Scientist: The target is Activator of Hsp90 ATPase homologue 1/2-like C-terminal domain-containing protein, from Actinomycetes: MGRTDRASLLIHVDRTDVFAALTTREALLSWLPPQGMHGRFERFDLRQGGSYRLVLTYDDPSDAPGKTSADSDVSEARISRLVPGEQLVQQIDFESDDPAFQGTMQLEWNLRSVEEGTEVEIVARQVPDGIRARDHAQGITSSLANLAGYLEP

The starting nanobody, numbered sequentially along its chain, is: QVQLQESGGGLVQPGGSLRLSCAASGSTSSIIYTGWYRQDPGKGRELVALIFSDGTTVYAGSVKGRFTISRDNAKNTVYLEMSSLKPEDTAVYYCNAKIFIGLGLFLSFWGQGTQVTVSS

Colleague: Every structure and outcome here is a computed prediction, not a measurement.

Scientist: What does I32->F + D54->Q do to the nanobody?

Colleague: That mutant is expected to be a weaker binder than the starting design, which remains the baseline. In CDR1, I32 rests against target F101 and D135, while D54 in CDR2 grazes target R132. The mutant has no reliable pose, so added bulk and lost charge are only possible causes.

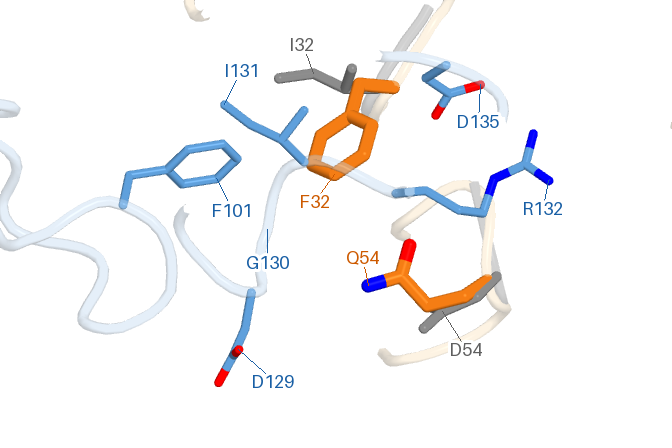
I32->F + D54->Q overlaid on the earlier pose near target F101, R132 and D135, with old side chains gray, new ones orange and target residues blue. Only one of the repeated predictions is pictured each time, with dashes for its possible hydrogen bonds; some don't hold up in repeat predictions, and the text doesn't count them.

Scientist: And S53->E + F106->L?

Colleague: Predicted binding is about the same, so the baseline stays. S53 in CDR2 hydrogen-bonds to target D135, whereas glutamate, an acid like D135, finds no stable partner. In CDR3, F106 lies against target F94 and F101, and leucine keeps only F101. Both losses appear tolerable.

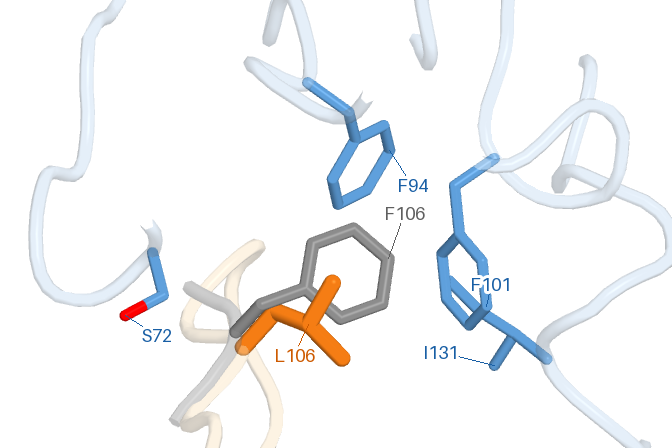
F106->L beside target F94, F101 and I131.

Scientist: How about S29->G + D54->F + L107->I?

Colleague: We expect a weaker binder and keep none of these edits. In the baseline, S29 in CDR1 has no lasting contact, D54 skims target R132, and the binder's L107 in CDR3 meets target M37. The mutant cannot be placed confidently, so contacts don't reveal the cause.

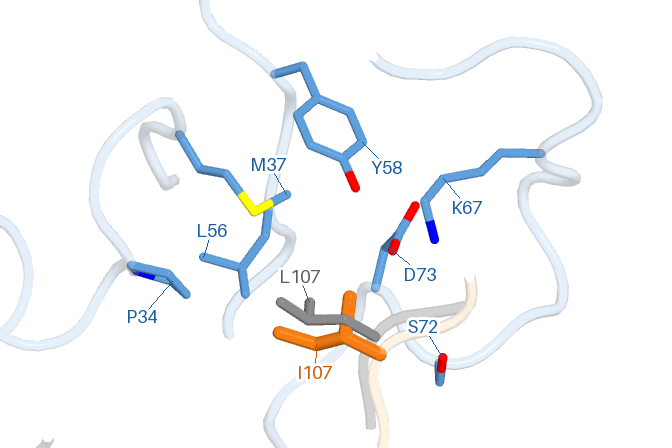
Binder L107->I overlaid on the earlier pose near target M37, L56 and Y58.

Scientist: What happens with Y33->V + F100->Y?

Colleague: This is expected to be a much stronger binder, and it becomes the baseline. Valine in CDR1 preserves Y33's contact with target F101. In CDR3, tyrosine keeps F100's packing against target I131 and H136, reaches G139 and adds a hydrogen bond to H136. Binder T56 also gains contact with target R132. The new hydroxyl plausibly helps, though the smaller residue at 33 may matter too.

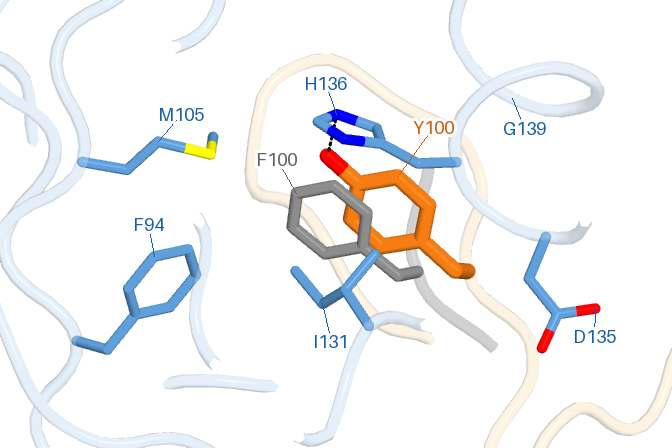
F100->Y beside target I131, H136 and G139.

Scientist: From there, Y100->S + F106->K?

Colleague: A far weaker binder is expected, so both aromatics stay. Y100 sits against target I131, H136 and G139, and F106 against F94, F101 and I131. No dependable pose emerges for the mutant. Removing one ring and putting a charge in place of the other probably undermines this largely hydrophobic packing.

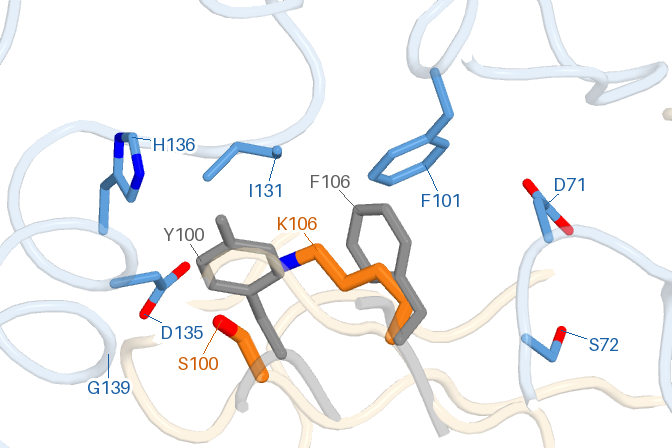
Y100->S + F106->K overlaid on the earlier pose near target F101, I131 and H136.

Scientist: What about I32->Y + Y100->F?

Colleague: The mutant is expected to be a much weaker binder, and we discard it. The pose shifts: position 32 leaves target D135, position 100 loses all its steady contacts, and binder S53 no longer bonds to D135. Phenylalanine packed at 100 in the starting design, so crowding at 32 is a suspect, alongside the missing hydroxyl.

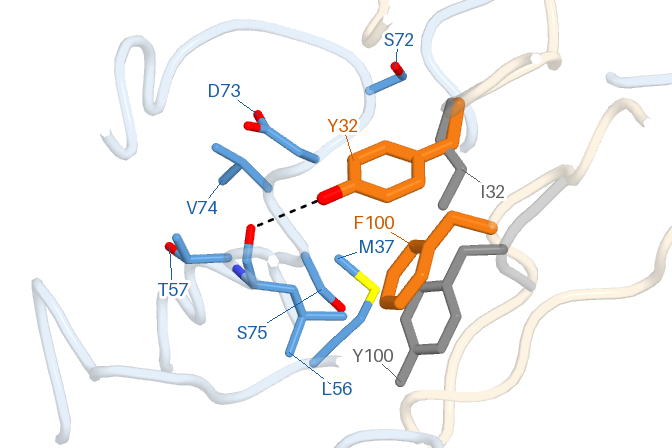
I32->Y + Y100->F, with the old binder overlaid on the new pose, near target M37, L56 and S75.

Scientist: And F52->I + S108->R?

Colleague: This should be a far weaker binder, leaving the baseline unchanged. F52 in CDR2 spans target F101, G130 and R132; isoleucine reaches only A100 and G130, and binder T56 also loses R132. In CDR3, S108 brushes target S72, and arginine merely brushes A70, D71 and D73. Losing the ring may be costly, with no salt bridge from arginine to compensate.

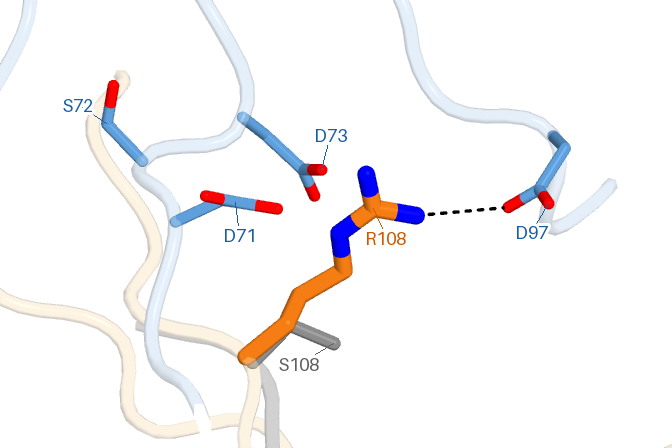
S108->R near target D71, S72 and D73.

Scientist: How does I32->S + L50->H fare?

Colleague: It is expected to be a stronger binder and takes over as the baseline. Serine turns I32's packing against target D135 into a hydrogen bond. In CDR2, L50 hardly reaches target D98, but histidine both packs against it and hydrogen-bonds to it. Framework L47 now meets D98 too. Each edit gives an acid a polar partner, a likely benefit, though their shares can't be separated.

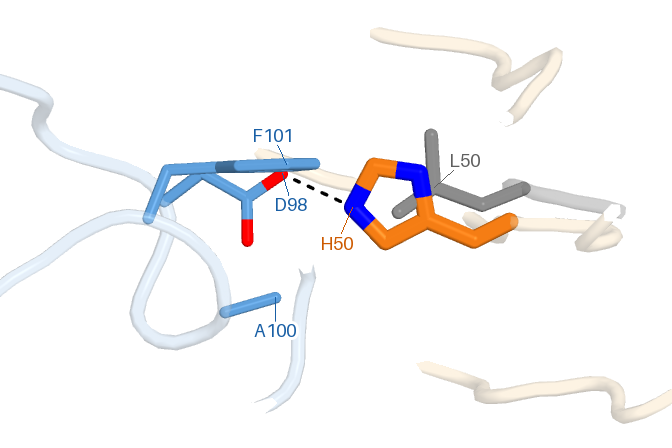
L50->H beside target D98, A100 and F101.

Scientist: What does G104->E + F106->I give?

Colleague: An equally strong binder, by prediction, so the baseline holds. G104 in CDR3 only grazes the target, while glutamate hydrogen-bonds to target Y52 and S75 and packs against I92. I106 retains target F94 and F101 but loses I131. Binder Y37 and K98 engage target D97, yet other contacts disappear, including binder S53's bond to D135. Gains and losses seem to cancel.

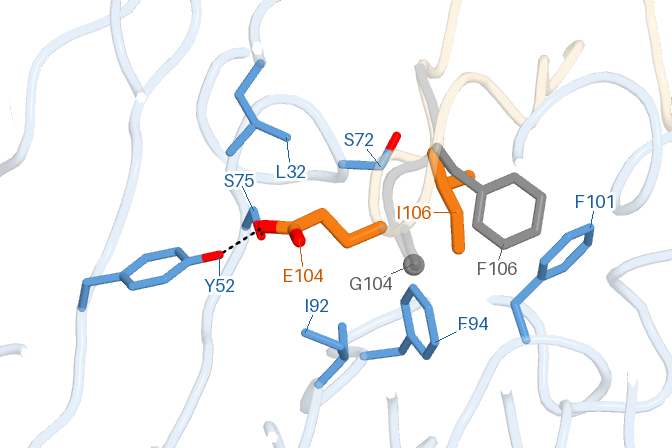
G104->E + F106->I near target Y52, S75, I92, F94 and F101.

Scientist: And F52->S + L103->K + L105->R?

Colleague: Here we expect a far weaker binder and carry nothing forward. Binder F52 covers target G130 and R132. In CDR3, L103 nestles among target W31, L107, W109 and S143, and L105 against L56, V74 and S75. The mutant has no trustworthy pose. Burying two positive charges there would probably be costly, but the lost ring may contribute too.

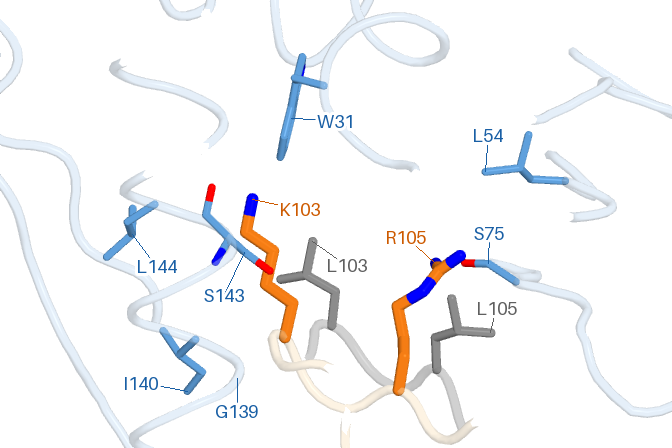
L103->K + L105->R overlaid on the earlier pose near target W31, S75 and S143.

Scientist: What about T56->V + G104->E + F106->I?

Colleague: No real change in binding is expected, and the baseline stands. Valine in CDR2 gives up T56's hydrogen bond to target R132 and hardly touches it. E104 again bonds to target Y52 and S75, and I106 keeps F94 and F101. Binder Y37 gains target D97, but L103 loses target W31 and S108 loses its backbone bond to target D73, apparently another even trade.

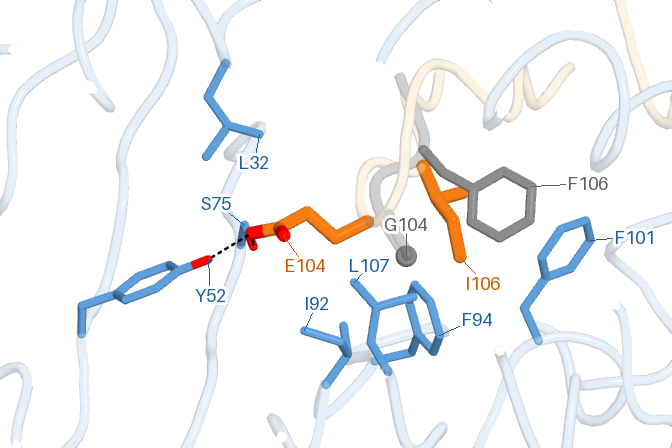
G104->E + F106->I near target Y52, S75, F94 and F101.

Scientist: How about F52->Y + T56->V + G102->N?

Colleague: That is expected to be a weaker binder, so it is dropped. The binder's Y52 keeps phenylalanine's contacts with target G130 and R132, while V56 again loses the hydrogen bond to R132. In CDR3, asparagine turns G102's glancing contacts into packing on target G139 and a bond to S143. Binder L47 loses target D98, and F109 loses target K67. These mixed changes don't clearly explain the decline.

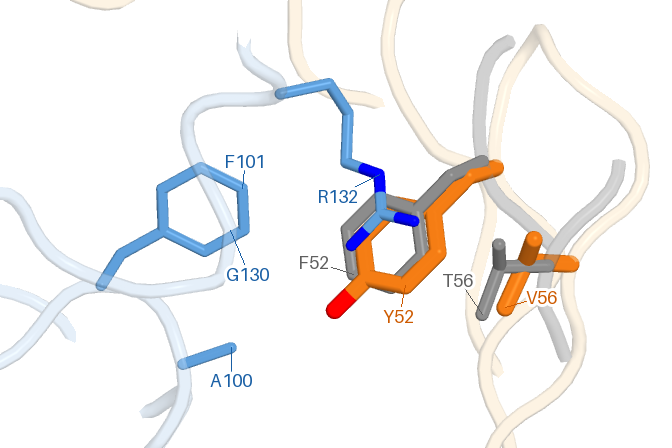
Binder F52->Y + T56->V near target F101, G130 and R132.

Scientist: And T56->V + V58->S + F106->I?

Colleague: The prediction is a stronger binder, which becomes the baseline. V56 packs against target R132 without threonine's hydrogen bond, and I106 holds F94 and F101 while releasing I131. Framework Y37 gains a bond to target D97, and F52 reaches target A100. The same edits at 56 and 106 were neutral alongside G104->E, so keeping glycine or adding S58 may matter. Neither residue at CDR2 position 58 touches the target steadily, leaving the gain largely unexplained.

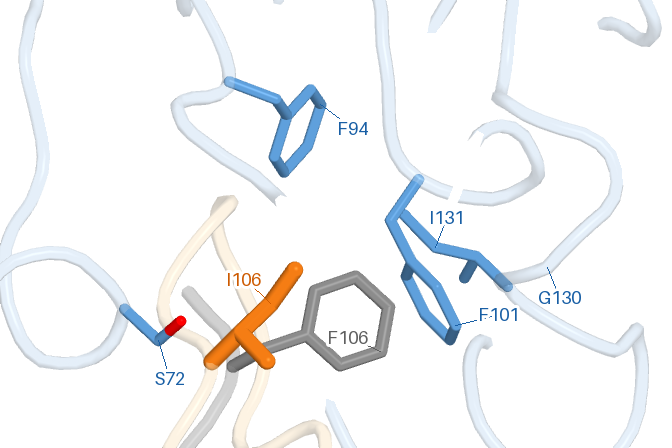
F106->I beside target F94, F101 and I131.

Scientist: What happens with D54->Y + L107->S + F109->S?

Colleague: This mutant is expected to be a much weaker binder, and the baseline is retained. Tyrosine trades D54's salt bridge with target R132 for packing and a bond to the target's D129 backbone. Binder L107 loses target M37 and D73, its serine bonding to Y58 instead. In CDR3, F109 lies against target Y58 and K67, while serine scarcely reaches Y58. Binder F52 also loses target F101 and R132. The new hydrogen bonds probably cannot repay the lost packing and charge pairing.

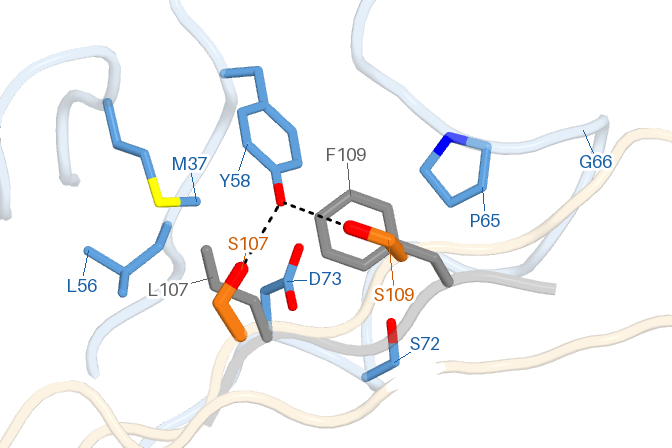
Binder L107->S + F109->S near target M37, L56 and Y58.

Scientist: And S32->N + L103->V?

Colleague: A weaker binder is expected, so neither edit stays. Asparagine still touches target D135 but swaps serine's hydrogen bond to it for one to the G130 backbone. Valine keeps target L107, W109 and S143 but misses W31, and binder V56 loses target R132. A less filled pocket or the redirected bond could be responsible.

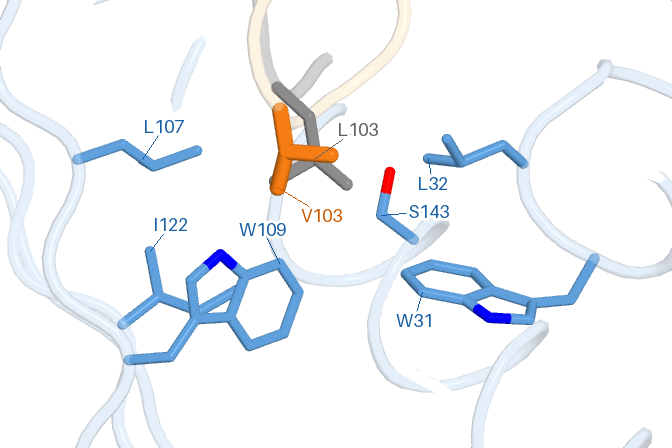
L103->V among target W31, L107, W109 and S143.

Scientist: Which design comes out best overall?

Colleague: The one carrying I32->S + Y33->V + L50->H + T56->V + V58->S + F100->Y + F106->I. It has a confidently modelled interface and is expected to be a much stronger binder than the start: QVQLQESGGGLVQPGGSLRLSCAASGSTSSISVTGWYRQDPGKGRELVAHIFSDGVTSYAGSVKGRFTISRDNAKNTVYLEMSSLKPEDTAVYYCNAKIYIGLGLILSFWGQGTQVTVSS

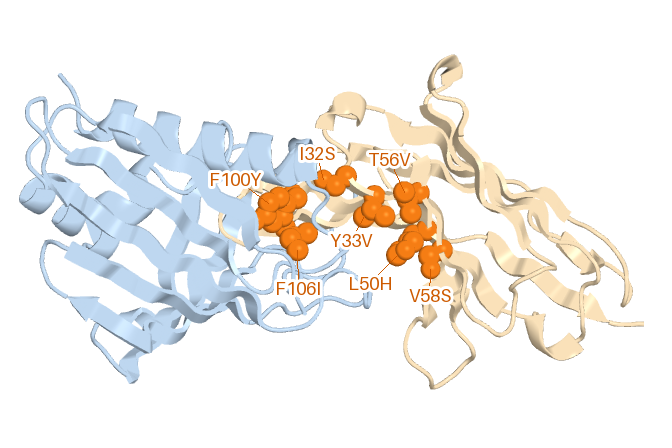
The final complex, with the target pale blue, the binder pale orange and side chains that differ from the start as orange spheres.

Scientist: So what does this target want from a binder?

Colleague: The predictions favor a hydrophobic CDR3, with leucine at 103 against target W31 and W109, and L105, L107 and F109 along the strands bearing target L56, M37 and Y58. Tyrosine suits position 100, beside target I131 and H136. Position 106 accepts phenylalanine, leucine or isoleucine against target F101, and phenylalanine is favored at 52.

Around that core, they favor polar partners for the target's charges: binder S32 and S53 for D135, H50 for D98, Y37 and K98 for D97, and D54 for R132.

Edits came in groups, so individual blame is uncertain. Still, the predictions argue against aromatics at 32, replacing the aspartate at 54, and small polar or positively charged residues at the hydrophobic positions. Extra hydrogen bonds alone do not reliably improve predicted binding.